Researcher: The site on this putative bacterial pre-16S rRNA nuclease mixes oily side chains with charged ones, so a nanobody must cover the first without burying the second unpaired.

The target is: MGRSLGIDLGSKRVGIALSDKSNIIASPFKTLSFKNHKDLLSQLGELINEFDVKTIVLGLPLNMNGIDSPQTKKIREFKSSLLKFNIPIIYEDERLSSVSAKKSMVIQNIKTGYNKPEIDMRAAAIILQQHLDKINN

The starting nanobody is: EVQLVESGGGLVQPGRSLTLSCAASGFTVAFVVMGWYRQAPGKQRELVAAIVHGYQRYADSVKGRFTISRDNAKNSIYLQMNSLRPEDTALYYCARKLFLNEDDGYTYWGQGTQVTVSS

The predicted pose of the binder on its target:
């Protein structure tokens, strides 16, 4: 059984979560800082190899009408660059209120903590956990 | 910059209780997997309990007797140890882990706090 890797793509940072080998529990892992797109893909490739990742899960923040925004277009372009890793890539639809509500709650609960990188990796874990809950039910 | 400081160990009689504390700095305990490990003399370090979000894992030898908990406001985790036995005698470590259900090479360790259960 291979692990799943959750990604919360931000403008300056990328939050990463990993599943256990059984694909049941998502754990926040780290937040990646990167110089450019090539650097980001290199770092992801290293993680995919190190953890034998078999599935990538991306959050997709569609608007409530199901229409792409500038952010979702960036995520779809990012997915295209991930195809070189030759592993399944799954979108997790963030329109569902549970994902948006959980991400907002995390931000509000720690906004006075000033630790934005930890928010990103926790958000990645929320995205990944929603996917894992769906495939395990 | 990651620091884990355990406290609350000591000498205690069998059947009694003890609460261990771990104060963390350099990261937020609510956002990572946290755990307690122990190492008895001449033994390998073993997982006692771990927590992430609302999920918890316990070693079989401590289920029903030990409880891991987290206080996000104090950025701390705790281990409530009830019905202590001589075989619980060990150096107890607070740990930041990567995976709840697995041992991994990404664990950060505290210095440890000694628990001795003896008549």
């Amino acid at each position: 059984m291979g692990r799943s890797l959750g990604i919360d793509l931000g403008s300056k940072r990328v939050g990463i979560a990993l599943s256990d080998k059984s694909n049941i529990i998502a754990s926040p892992f780290k937040t990646l800082s990167f110089k450019n797109h090539k650097d980001l893909l290199s770092q992801l490739g290293e993680l995919i190899n190190e953890f034998d990742v078999k599935t990538i899960v991306l959050g997709l923040p569609l608007n409530m009408n199901g229409i792409d925004s500038p952010q979702t277009k960036k995520i779809r372009e990012f997915k295209s660059s991930l195809l070189k890793f030759n592993i399944p890539i799954i979108y997790e639809d963030e329109r569902l209120s549970s994902v948006s509500a959980k991400k907002s709650m995390v931000i509000q609960n720690i906004k006075t903590g000033y630790n934005k990188p930890e928010i990103d990796m926790r958000a990645a874990a929320i995205i990944l956990q929603q996917h894992l809950d769906k495939i395990n039910n | 910059e990651v620091q884990l400081v355990e406290s609350g160990g000591g000498l205690v009689q069998p059947g009694r209780s003890l609460t261990l504390s771990c104060a963390a700095s350099g990261f937020t305990v609510a956002f990572v997997v946290m755990g307690w490990y122990r190492q008895a003399p001449g033994k390998q370090r073993e997982l006692v309990a771990a927590i992430v979000h609302g999920y918890q894992r316990y070693a079989d030898s401590v289920k029903g007797r030990f409880t891991i908990s987290r206080d996000n406001a104090k950025n701390s985790i705790y281990l409530q140890m009830n019905s202590l036995r001589p075989e619980d005698t060990a150096l107890y470590y607070c740990a930041r882990k990567l995976f709840l259900n697995e041992d991994d090479g990404y664990t950060y360790w505290g210095q440890g706090t000694q628990v001795t259960v003896s008549s």

Modeller: Every structure and binding outcome here is computed, with nothing measured. Numbering runs sequentially along each chain and follows no antibody scheme. Each variant is compared with its parent, the best design so far.

Researcher: Claim: the F31R, V32I variant and the parent bind about equally. True or false?

Modeller: False; predicted binding is far worse. In CDR1, Phe31 rests against target Ile110, Glu118 and Arg122, while Val32 grazes target Met121. The variant has no reliable placement. Trading a ring for a positive charge near Arg122 may be costly, but the edits are not separated.

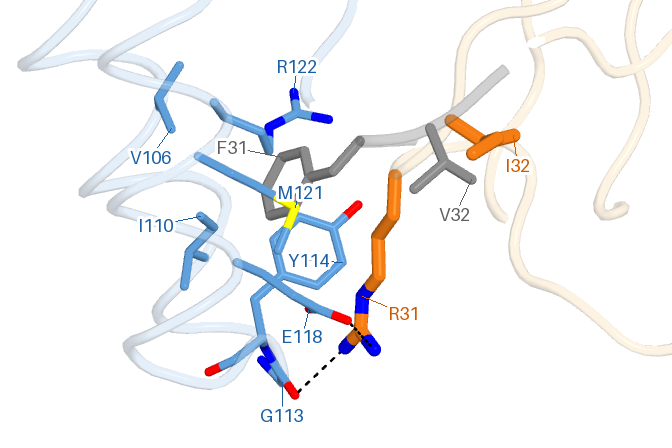
F31R and V32I near target Ile110, Glu118, Met121 and Arg122, with old side chains gray, new ones orange and target residues blue. Throughout, dashed lines are the polar contacts of just the one model drawn; the text counts only contacts that most of the models share.

Researcher: How do Y55R and N101F affect the thermodynamic favourability of binding?

Modeller: It is predicted to rise, making this the parent. CDR2 position 55 loses target Ile25 and finds no steady partner, while CDR3 position 101 goes from brushing target Asp20 to brushing Ile25. Binder His53 leaves target Pro28 and Arg122 for Gln129. These contacts don't clearly explain the gain.

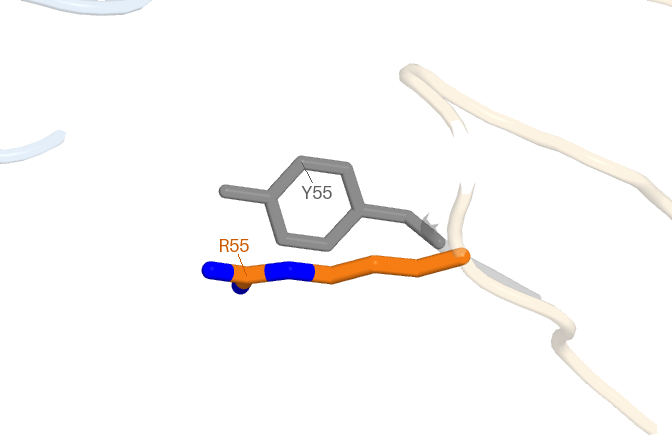
Y55R, with the old binder laid onto the new pose and no target residue close enough to draw.

Researcher: Would Y106F be a stronger or a weaker candidate?

Modeller: Weaker, by prediction. The CDR3 ring still meets target Phe29 and Phe51, but without its hydroxyl it cannot hydrogen-bond to Glu50. That probably matters, though binder Thr28 and Leu98 also lose contacts.

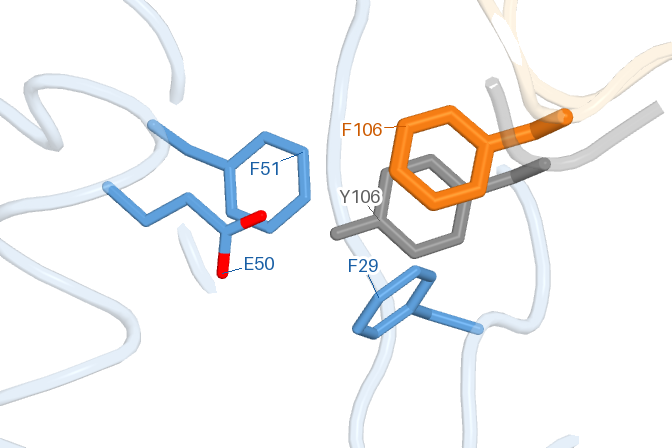
Y106F beside target Phe29, Glu50 and Phe51.

Researcher: I'm curious whether L100V with E102W holds the target more firmly.

Modeller: No, far less firmly as modelled. In the parent's CDR3, Leu100 skims target Ile25, and Glu102 forms a salt bridge with target Arg3 and a hydrogen bond to Lys21's backbone. Tryptophan cannot supply that charge, which may be why the variant finds no convincing pose.

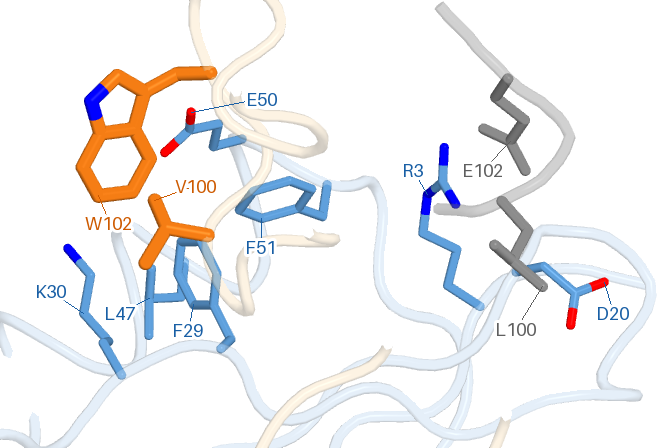
L100V and E102W laid onto the parent's pose, with target Arg3, Asp20, Phe29 and Phe51.

Researcher: Do V52A and Y106D reduce affinity?

Modeller: Yes, predicted affinity falls sharply, and the pose becomes uncertain. Binder Val52 has only slight contact with target Ile25 to lose. Aspartate at 106 removes the ring from target Phe29 and Phe51 and could repel Glu50, making it the likelier cause.

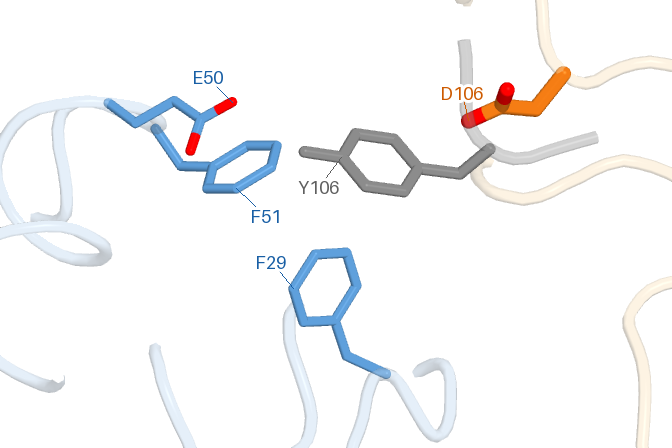
Y106D beside target Phe29, Glu50 and Phe51.

Researcher: Up, down or flat: how does R57L affect binding?

Modeller: Up, in the prediction, so it is carried forward. Both side chains at this CDR2 position lie against target Ile25, and uncharged leucine plausibly suits that oily neighbour better. The gain comes despite binder Thr28 losing its hydrogen bonds to target Glu118.

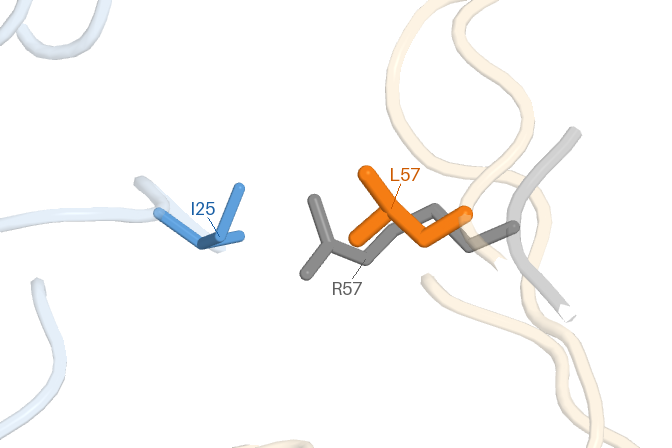
R57L beside target Ile25.

Researcher: Claim: F99V with F101H binds about as well as the parent. True or false?

Modeller: False; computed binding is far worse, with no dependable pose. Binder Phe99 nestles among target Arg3, Leu18, Ser19, Asp20 and Phe51, and binder Phe101 now leans on Ile25. Valine is smaller and histidine more polar, so either could undo that packing.

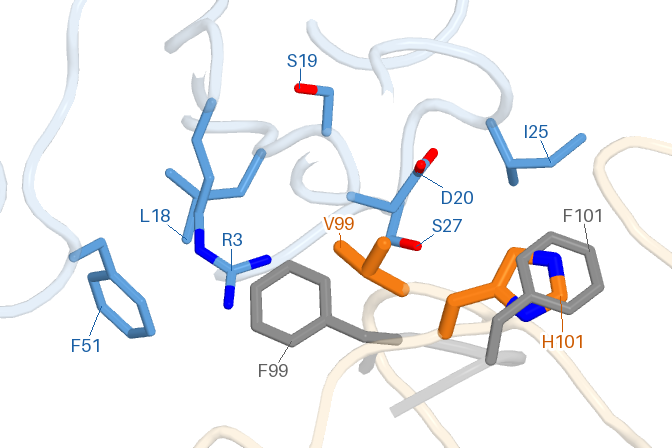
F99V and F101H laid onto the parent's pose, near target Arg3, Leu18, Ile25 and Phe51.

Researcher: What do V52W and L98Y do to the favourability of binding?

Modeller: It drops steeply in the prediction. In CDR2, Trp52 keeps target Ile25 and adds a hydrogen bond to Gln129. In CDR3, Tyr98 keeps leucine's contacts with target Ser27 and Phe29 and adds a bond to Phe29's backbone. Binder Leu57 loses Ile25, but that hardly explains so large a drop. Extra hydrogen bonds guarantee nothing.

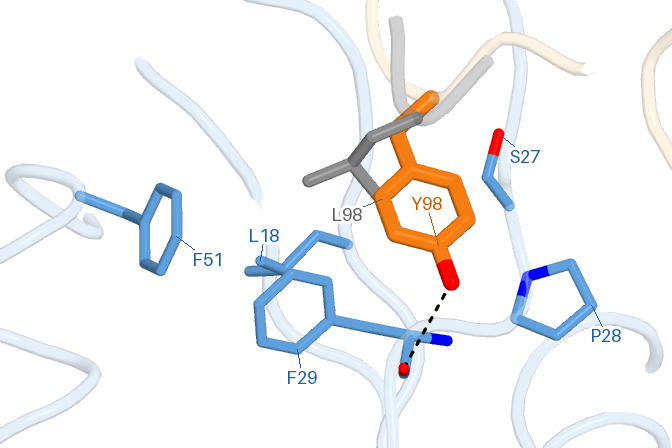
L98Y near target Ser27, Phe29 and Phe51.

Researcher: Is H53F with R55I a stronger or a weaker candidate?

Modeller: Much weaker, the prediction suggests. The parent's His53 hydrogen-bonds to target Ala26's backbone and touches Pro28, Ala125 and Gln129, while its Arg55 now meets target Gln129 and pairs with Asp133. In the variant the pose shifts, Phe53 touches only target Arg122, and Ile55 has no stable partner. Losing these polar anchors together may unseat CDR2.

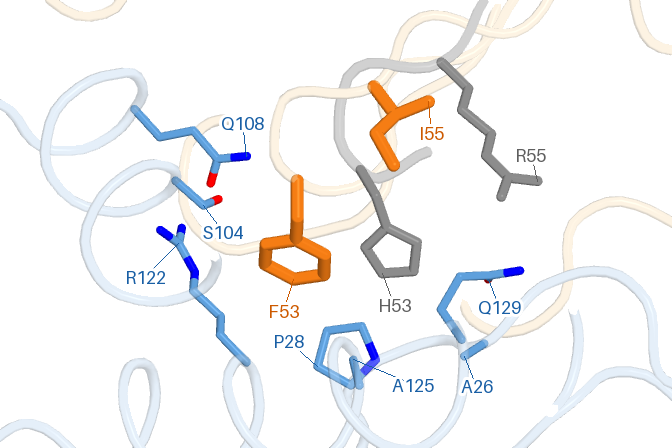
H53F and R55I near target Ala26, Pro28, Arg122 and Gln129.

Researcher: I wonder whether H53Y leaves the target bound more firmly.

Modeller: No, about as firmly in the model, so the parent stays. Tyrosine trades the bond to target Ala26's backbone for one to Ala125's, and contacts Pro28, Arg122 and Ile126. One hydrogen-bonding ring seems able to replace another.

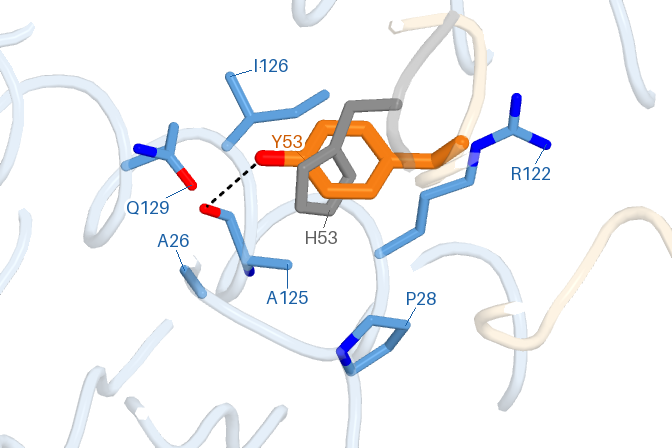
H53Y among target Ala26, Pro28, Arg122, Ala125 and Ile126.

Researcher: Does V32F reduce affinity?

Modeller: No, it raises predicted affinity and joins the parent. Where valine scarcely reaches target Met121, phenylalanine presses against Pro28, Glu118 and Met121, apparently filling unused space. Binder Thr28 also regains its hydrogen bonds to Glu118, and His53 gains one to target Gln129, though Leu57 loses target Ile25.

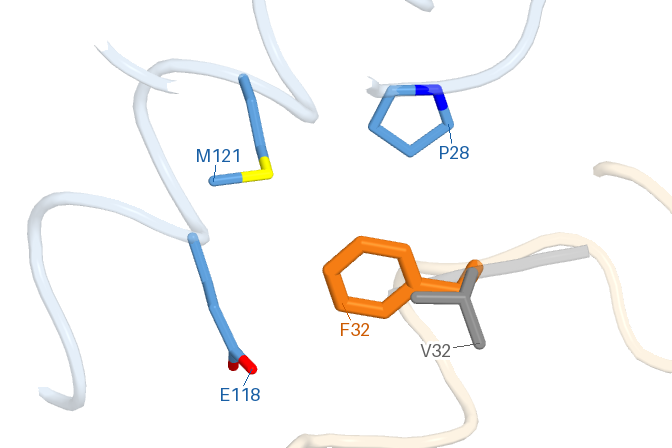
V32F beside target Pro28, Glu118 and Met121.

Researcher: Up, down or flat for V33T?

Modeller: Flat, as computed, so valine stays. This CDR1 position exchanges packing against target Ser27 for a hydrogen bond to it, which may only repay the cost of taking the hydroxyl out of water.

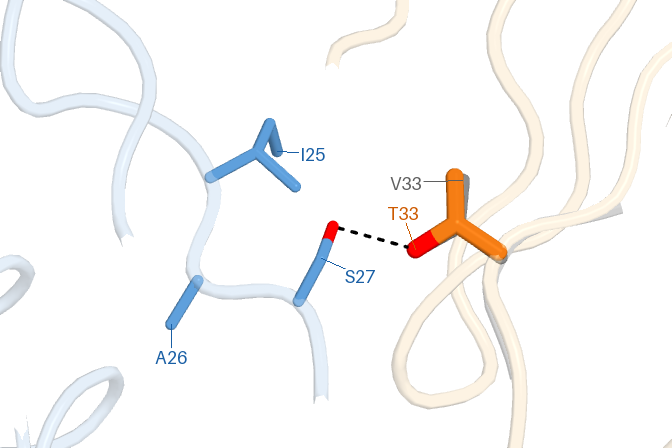
V33T near target Ile25, Ala26 and Ser27.

Researcher: Claim: F31Q with V33D matches the parent. True or false?

Modeller: False; expected binding is far worse, with no trustworthy pose. The binder gives up Phe31's ring against target Ile110, Glu118, Ile119 and Arg122, and puts a charge where Val33 meets target Ser27. Either could hurt.

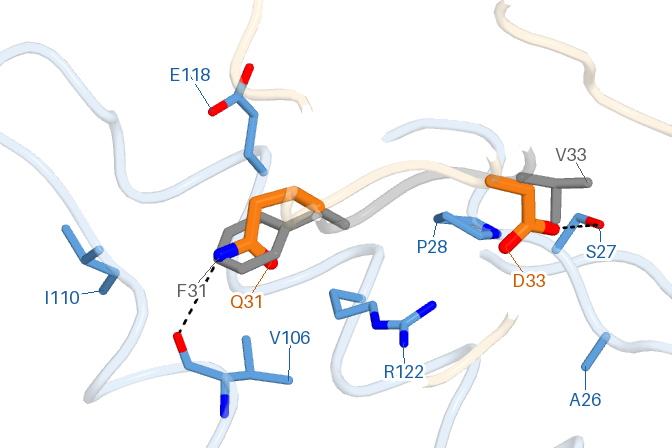
F31Q and V33D near target Ser27, Ile110, Glu118 and Arg122.

Researcher: How does F31N alone affect the favourability of binding?

Modeller: It is predicted to fall greatly, again without a reliable pose. This isolates binder position 31: a small amide presumably cannot cover the target's isoleucines and the carbon stems of Glu118 and Arg122 as the ring does.

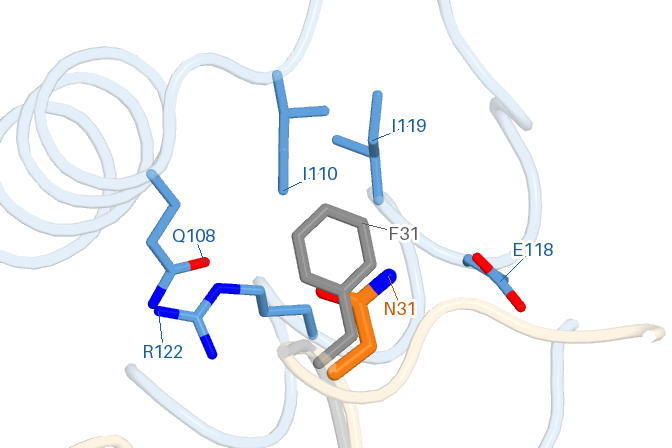
F31N laid onto the parent's pose, near target Ile110, Glu118, Ile119 and Arg122.

Researcher: Would Y106I be stronger or weaker?

Modeller: Weaker, as modelled. Isoleucine keeps target Phe51 but loses Phe29 and the Glu50 bond, and binder Leu98 slips off Phe51. As with Y106F, hydrophobicity alone seems insufficient.

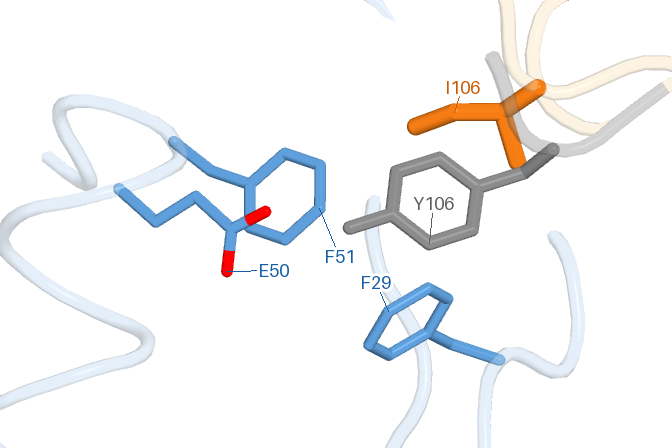
Y106I beside target Phe29, Glu50 and Phe51.

Researcher: I'm curious whether F27K gives a firmer hold.

Modeller: No, the predicted hold is far looser. In CDR1, Phe27 only grazes target Glu118, and lysine makes no lasting contact. Yet binder Thr28 loses target Tyr114 and a hydrogen bond to Glu118, and binder Phe32 loses target Pro28. Phe27 may brace the loop from within.

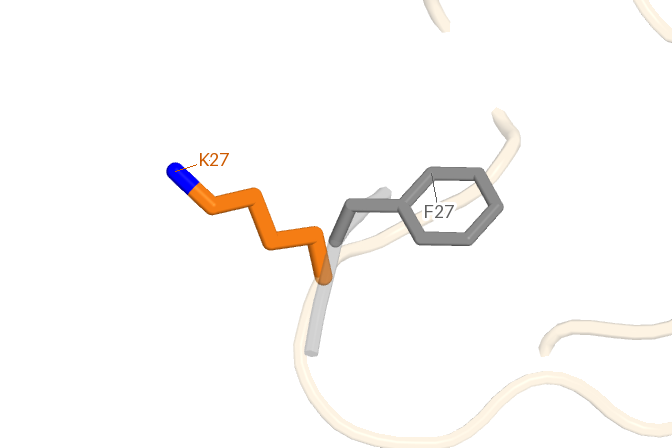
F27K, with the old binder laid onto the new pose and no target residue within drawing range.

Researcher: Which design is best overall?

Modeller: The one carrying V32F, Y55R, R57L and N101F, predicted to bind far better than the start, with a confidently modelled interface.

Its sequence is: EVQLVESGGGLVQPGRSLTLSCAASGFTVAFFVMGWYRQAPGKQRELVAAIVHGRQLYADSVKGRFTISRDNAKNSIYLQMNSLRPEDTALYYCARKLFLFEDDGYTYWGQGTQVTVSS

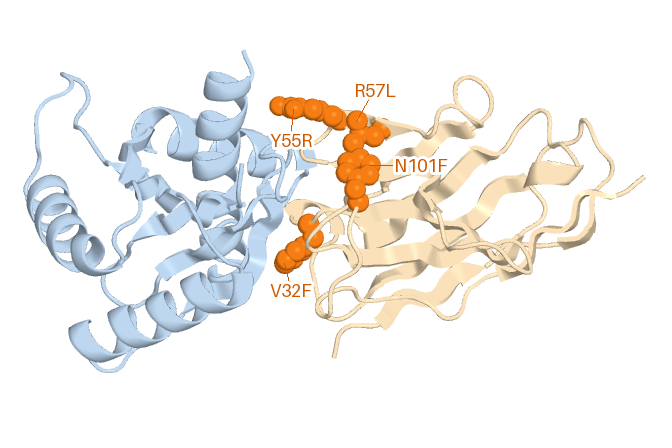
The whole final complex, target pale blue and binder pale orange, with side chains that differ from the start as orange spheres.

Researcher: What does this target want from a binder?

Modeller: The predictions favour hydrophobic packing edged with matched polar groups. In CDR1, that means phenylalanines at 31 and 32 against the target's Glu118 to Arg122 helix, Thr28 bonding to Glu118, and Phe27 as likely support. In CDR2, they favour a hydrogen-bonding ring at 53, Arg55 facing target Asp133, and leucine over arginine at 57. In CDR3, they favour Leu98, Phe99 and Tyr106 around the target's Phe29 and Phe51 patch, with tyrosine's hydroxyl reaching target Glu50 and binder Glu102 pairing with target Arg3.

They argue against polar replacements at binder 27 and 31, and against giving up Tyr106. On the evidence of paired edits only, they also disfavour shrinking Phe99, removing Glu102's charge, enlarging 52 and 98 together, and making both 53 and 55 nonpolar.